The target is a polymerase nucleotidyl transferase domain-containing protein from unclassified Deltaproteobacteria.

Target sequence: MAPTKIRKIVEKFKVGLRKAGFPPVRVYLFGSHARNEARRDSDIDICLVSREFKRHKERYRSEAVYIAFRTDPSIQLVLADPEEFKSNRLSPLFSRIRKEAIAA

Starting nanobody, numbered sequentially along the chain: QVQLQESGGGLVQAGGSLRLSCAASGSISNVYVMGWYRQAPGKEREFVAGIYDRPITSYADSVKGRFTISRDNDTVYLQMNSLKPEDTAVYYCAAMRLEEENPYLTYSYWGQGTQVTVSS

Computed backbone of the complex, before any changes:
Amino acid sequence: MAPTKIRKIVEKFKVGLRKAGFPPVRVYLFGSHARNEARRDSDIDICLVSREFKRHKERYRSEAVYIAFRTDPSIQLVLADPEEFKSNRLSPLFSRIRKEAIAA
Amino acid sequence: QVQLQESGGGLVQAGGSLRLSCAASGSISNVYVMGWYRQAPGKEREFVAGIYDRPITSYADSVKGRFTISRDNDTVYLQMNSLKPEDTAVYYCAAMRLEEENPYLTYSYWGQGTQVTVSS
Repeated sequence: MAPTKIRKIVEKFKVGLRKAGFPPVRVYLFGSHARNEARRDSDIDICLVSREFKRHKERYRSEAVYIAFRTDPSIQLVLADPEEFKSNRLSPLFSRIRKEAIAA
Repeated sequence: QVQLQESGGGLVQAGGSLRLSCAASGSISNVYVMGWYRQAPGKEREFVAGIYDRPITSYADSVKGRFTISRDNDTVYLQMNSLKPEDTAVYYCAAMRLEEENPYLTYSYWGQGTQVTVSS
């Protein structure tokens, strides 16, 4: 369960994505905050999943980074399309995310 | 790693101007956005201004029309005009970059901060 401060940051980030006209995305918290192991200076690891990241990746990556920066620069982003998110062939990163992520 | 060094803070009377600088060094390829946050005593850190690729800029409502962010190579500037006592804060340079070997990841970096004090 994420602390109240982290939940507020994630909600602010989600609001920012909607205001910018982002397509529907699934938002997952992972890393130390998802494992309940976070320290005061821990990064806020967020994975965004959308079909649109396959065709328009650079545009959405730039916009997501900008929104994260305006919300809280401690946010670290992972962007994936659904095939990447489910695939075991890319890297151990997505396997770890799938195991520990909390839907936000 | 990215290192950020702020300069240009100081004491100024209300209505005055200051120009902050933030020099970026290190592994600065793929730095996507740079900008400024500020924190006044007893308050939460708040966004001030950001600049990213294609010189797109954004500002907090409280500073629009008074502050201008710009970039020259690896240095980002914040021109602060018509300063008010409520602008008094420590100003932090911040940056986000993409991981080169895994472009799905981003990382953030912070400077040490520079004090801006606006007297009545």

Every structure here is computed, and every verdict on binding comes from a prediction of the interface rather than a measurement.

## Round 1: position 50

We begin with G50→K, which is predicted to destabilize the complex severely. This CDR2 glycine only grazes target F69, and with lysine the binder has no reliable placement. A long, charged side chain probably cannot fit beside that ring. The starting design remains the running best.

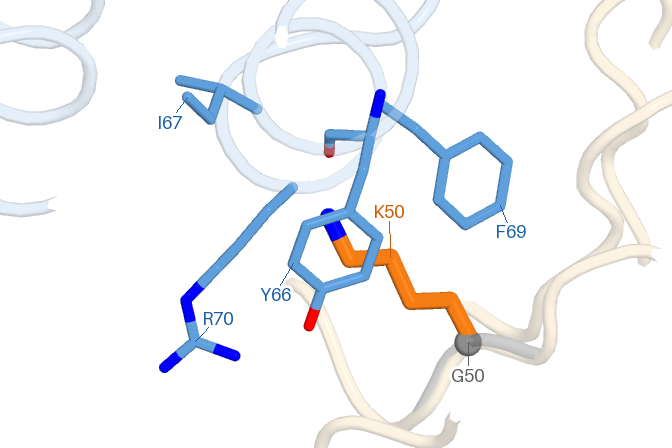
G50→K near target Y66, F69 and R70, with the variant laid onto the earlier pose (old side chain gray, new one orange, target residues blue). In every panel, a dashed line is a polar contact in that particular model; the description keeps to bonds found in a majority of the models.

## Round 2: positions 33 and 58

V33→L/S58→A is predicted to diminish binding, so we leave it behind. In the running best, V33 of CDR1 rests on target F69, and S58 of CDR2 hydrogen-bonds to target R70. Leucine adds bulk and alanine removes the hydroxyl, but the variant's pose is too uncertain to show which matters.

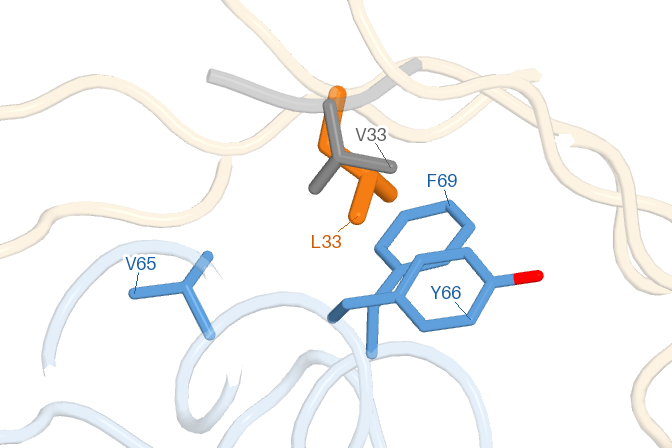
V33→L beside target V65, Y66 and F69.

## Round 3: positions 32 and 59

Y32→N/Y59→E is predicted to be tolerated, without displacing the running best. In CDR1, Y32 lies against target S62 and V65 and hydrogen-bonds to S62, whereas the smaller asparagine just brushes them. In CDR2, position 59 loses its backbone hydrogen bond to target R70. These contacts appear dispensable here.

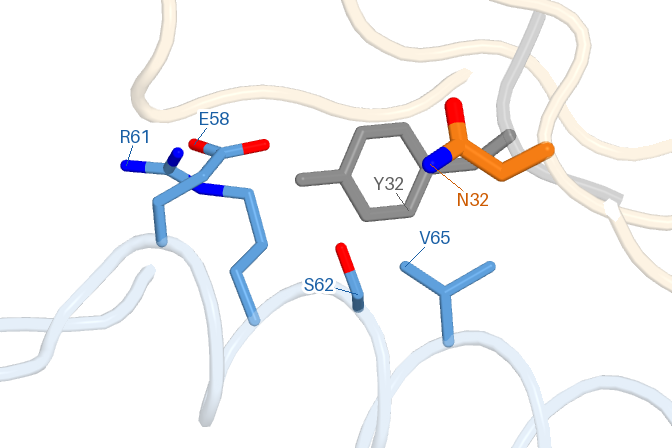
Y32→N with target E58, R61, S62 and V65.

## Round 4: positions 35 and 102

The prediction for G35→T/N102→S is a steep drop in binding, and we discard it. G35 in CDR1 only skims target F69, as N102 in CDR3 does target L93. The variant cannot be placed with confidence. Threonine may crowd the space glycine leaves open, though the mutations are not tested separately.

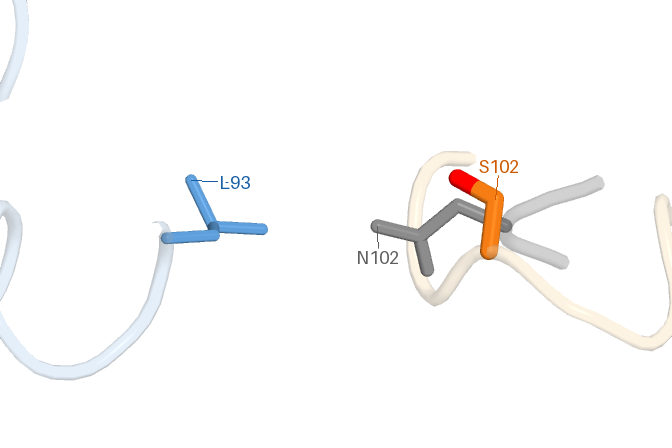
N102→S near target L93.

## Round 5: positions 52 and 104

Y52→E/Y104→W is predicted to be damaging and is dropped. Glutamate at CDR2 position 52 still leans on target Y66, as tyrosine does. In CDR3, Y104 hydrogen-bonds to target K57 and E84 and pairs its backbone with target V78. The larger tryptophan makes only glancing contacts, so it may sit poorly, though the glutamate could also contribute.

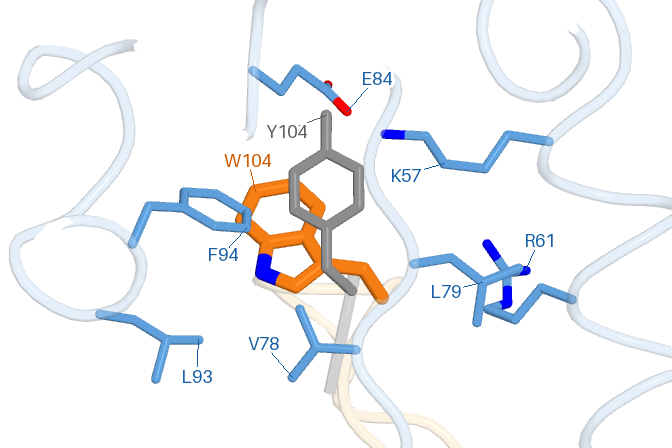
Y104→W among target K57, R61, V78, L79, E84, L93 and F94.

## Round 6: position 34

On its own, M34→F is predicted to destabilize the complex. This CDR1 methionine hardly reaches target F69, and phenylalanine leaves the pose unresolved. Position 34 usually points into a nanobody's core, so a rigid ring may disturb the binding surface from beneath. We keep methionine.

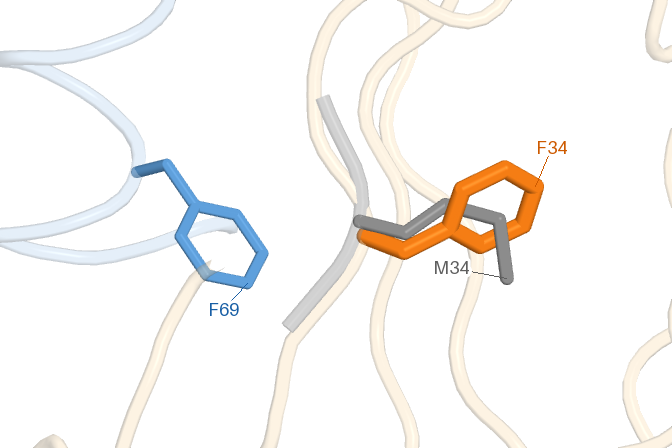
M34→F near target F69.

## Round 7: position 98

L98→I leaves predicted binding essentially unchanged. The CDR3 leucine lies against target R61, and isoleucine keeps that contact while also reaching target V65. Either hydrophobic shape seems to suit this stretch of helix, and the running best keeps leucine.

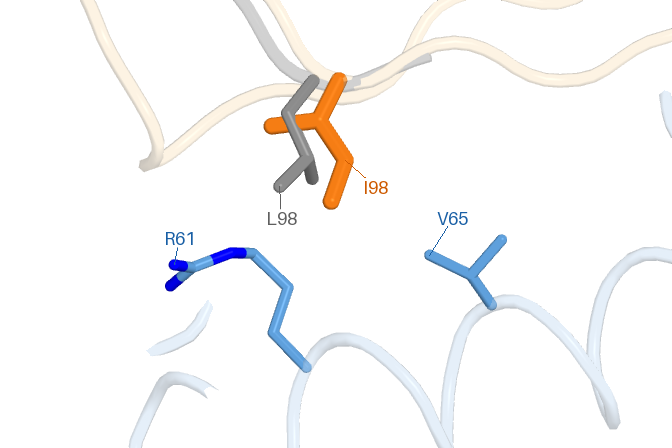
L98→I against target R61 and V65.

## Round 8: positions 104 and 105

Y104→N/L105→A is predicted to be tolerated but brings no gain, so it is not adopted. Asparagine keeps the hydrogen bond to target K57, loses the one to E84, and shifts its backbone pairing from target V78 to L79. Alanine gives up leucine's packing on target V78 and L93. Large side chains seem optional in this part of CDR3.

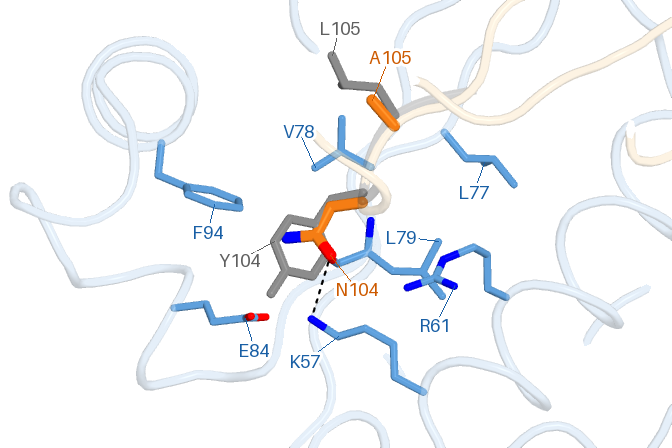
Y104→N/L105→A with target K57, R61, L77, V78, L79, E84 and F94.

## Round 9: position 107

Y107→R is predicted to boost binding and becomes the running best. The CDR3 tyrosine simply rests on target Q76, while arginine both rests on it and hydrogen-bonds to it. Elsewhere, framework E44 gains a salt bridge with target K5, and binder Y104 trades its bond to target K57 for contact with S91. The benefit may come from this wider adjustment as well as from the new bond.

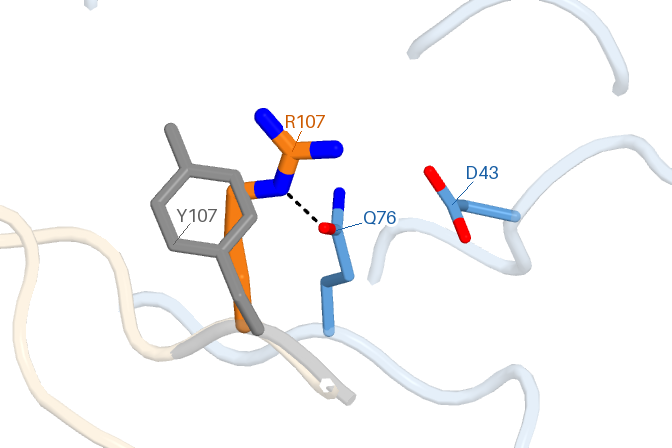
Y107→R with target D43 and Q76.

## Round 10: positions 104 and 108

With Y104→I/S108→Q, predicted binding diminishes sharply, and we keep neither. Isoleucine leaves the tyrosine's patch on target L90, S91 and F94 for K57, R61 and L79. Further along CDR3, serine's hydrogen bonds to the target backbone at P73 and I75 give way to glutamine's at P73 and S74, plus one to target D43. Binder R107 loses its bond to target Q76. With so much exchanged, the contacts do not explain the size of the loss.

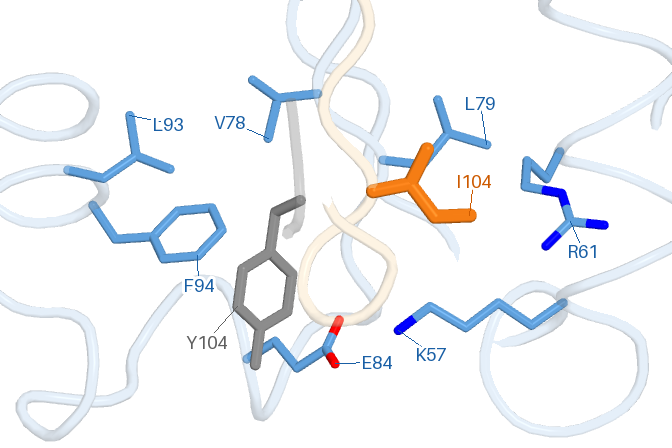
Y104→I among target K57, R61, V78, L79, E84, L93 and F94.

## Round 11: positions 56 and 108

I56→M/S108→R is predicted to stabilize the complex, and both mutations enter the running best. In CDR2, the flexible methionine reaches target Y66, where isoleucine has no lasting contact. R108 lies along target F69 and P73, hydrogen-bonds to the target backbone at D72 and P73, and bonds to target Q76 through its own backbone. Arginine's long stem and hydrogen-donating tip plausibly suit this loop, but either mutation could supply the gain. It comes even though binder R107 loses its bond to target Q76.

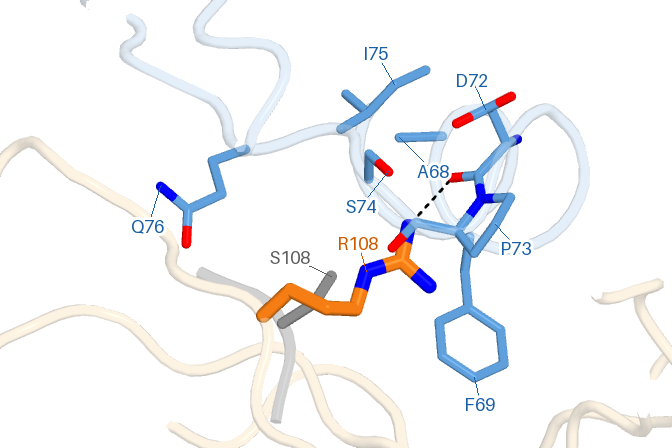
S108→R beside target A68, F69 and the stretch from D72 to Q76.

## Round 12: positions 52 and 104

Y52→R/Y104→F is predicted to be neutral, so the running best stands. Arginine stays on target Y66, exchanging tyrosine's contact with F69 for contacts with S62 and E63, including a hydrogen bond to S62. Binder D53 loses its own bond to that serine, perhaps offsetting this. Phenylalanine still covers target L90, S91 and F94, suggesting that the tyrosine hydroxyl matters little there.

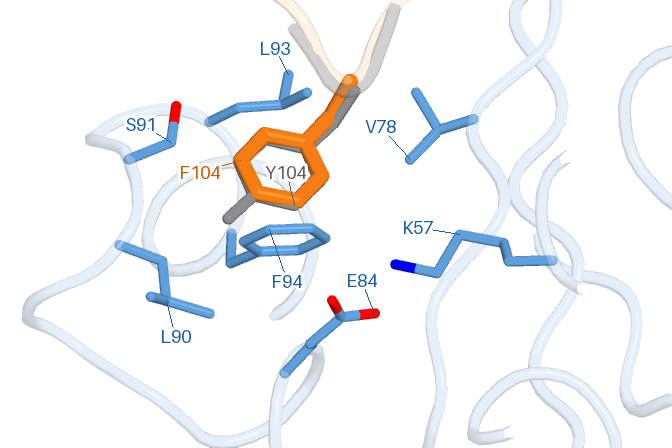
Y104→F with target K57, V78, E84, L90, S91, L93 and F94.

## Round 13: positions 54 and 102

R54→L/N102→R is predicted to diminish binding and goes no further. In CDR2, R54 sits loosely by target R59, S62 and E63, while N102 now hydrogen-bonds to target S91 and rests on L93. Neither replacement holds a steady contact. Losing the compact asparagine's fit, or the positive charge near target E63, could be responsible.

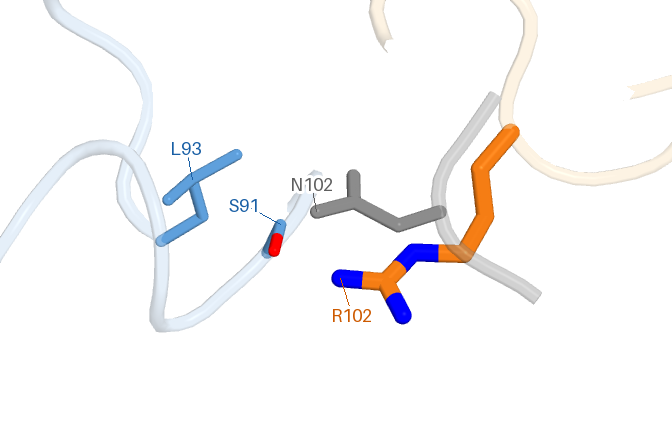
N102→R near target S91 and L93.

## Round 14: position 94

A94→R is predicted to be highly damaging, and alanine stays. At the base of CDR3, its methyl group sits against target F69. Arginine touches both F69 and P73 and hydrogen-bonds to their backbone, but binder Y32 and D53 lose their bonds to target E58 and S62. A large charged group in this tight spot probably shifts the rest of the interface, outweighing its own new contacts.

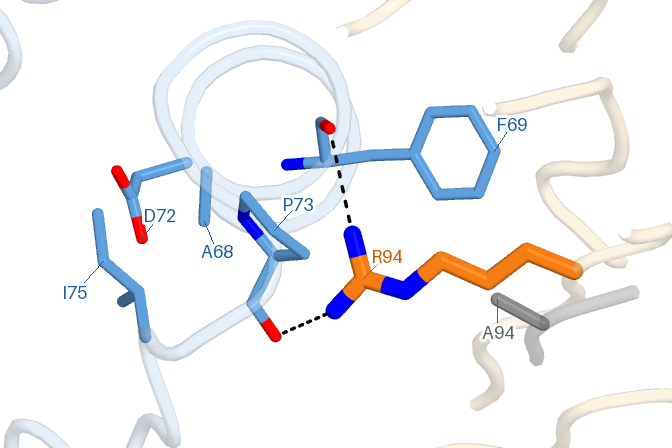
A94→R with target A68, F69, D72, P73 and I75.

## Round 15: positions 34 and 106

M34→T/T106→V is predicted to be advantageous, giving a new running best. Threonine, like methionine, scarcely meets target F69. In CDR3, valine preserves the backbone pairing with target L77 and adds packing on target R61, whose hydrocarbon stem may welcome a methyl in place of a hydroxyl. Binder Y32 also gains a hydrogen bond to R61, and binder R108 one to the backbone of target A68. The visible change is at 106, but we cannot divide the credit.

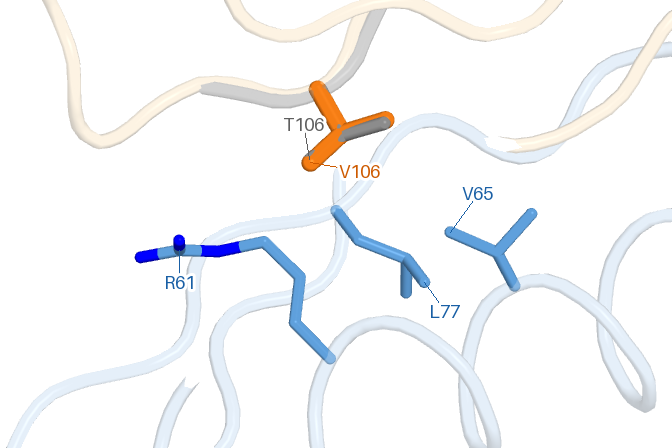
T106→V with target R61, V65 and L77.

## Round 16: positions 35 and 53

G35→M/D53→E is predicted to destabilize the complex greatly, and we set it aside. Methionine adds bulk but only grazes target F69 and P73. In CDR2, the longer glutamate loses aspartate's hydrogen bond to target S62. Framework Y37 also loses its bond to the backbone of target F69. As in round 4, crowding at position 35 is a plausible cause, but again it is not isolated.

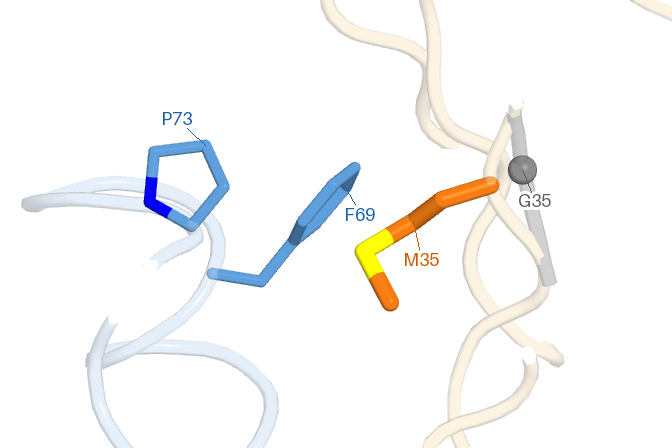
G35→M near target F69 and P73, with the old binder laid onto the new pose.

## What the target wants

The best design overall comes from round 15 and carries M34→T/I56→M/T106→V/Y107→R/S108→R. Its interface is modelled with confidence, and it is predicted to bind far better than the start.

Final sequence: QVQLQESGGGLVQAGGSLRLSCAASGSISNVYVTGWYRQAPGKEREFVAGIYDRPMTSYADSVKGRFTISRDNDTVYLQMNSLKPEDTAVYYCAAMRLEEENPYLVRRYWGQGTQVTVSS

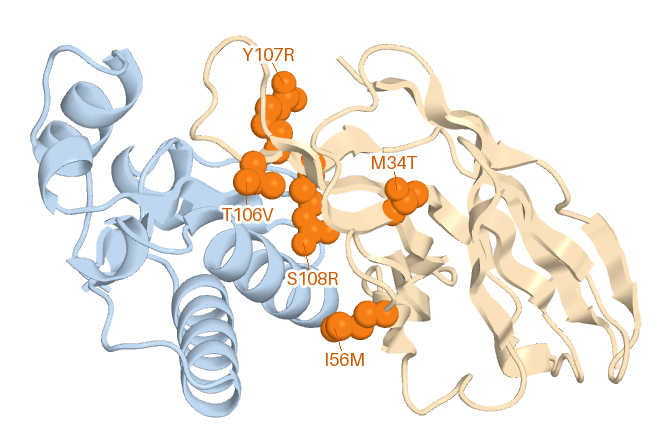
The whole final complex, with the target pale blue, the binder pale orange and side chains that differ from the start as orange spheres.

The predictions favor a close, largely hydrophobic fit around target F69 and P73, supplied by binder V33, Y37, F47, A94, M96 and W110. Along the target helix, methionine at binder position 56 joins Y52 on target Y66, and either leucine or isoleucine at 98 suits target R61. Binder D53 and R54 add polar contacts with target S62 and E63.

In CDR3, the favored design has arginine at 107 against target Q76, arginine at 108 bonding to the target backbone around P73, and valine at 106 pairing with target L77. Only the benefit of R107 is shown in isolation. N102 fits target S91 and L93, while 104 accepts tyrosine, phenylalanine or, in an earlier background, asparagine. Variants with tryptophan or isoleucine there fare worse, though each has a second mutation.

Above all, the predictions argue against added bulk near target F69. Enlarging binder G50, M34 or A94 is predicted to be damaging on its own, and paired mutations suggest the same caution at V33 and G35. Those positions are best kept no larger than they are, even when a bigger side chain offers extra hydrogen bonds.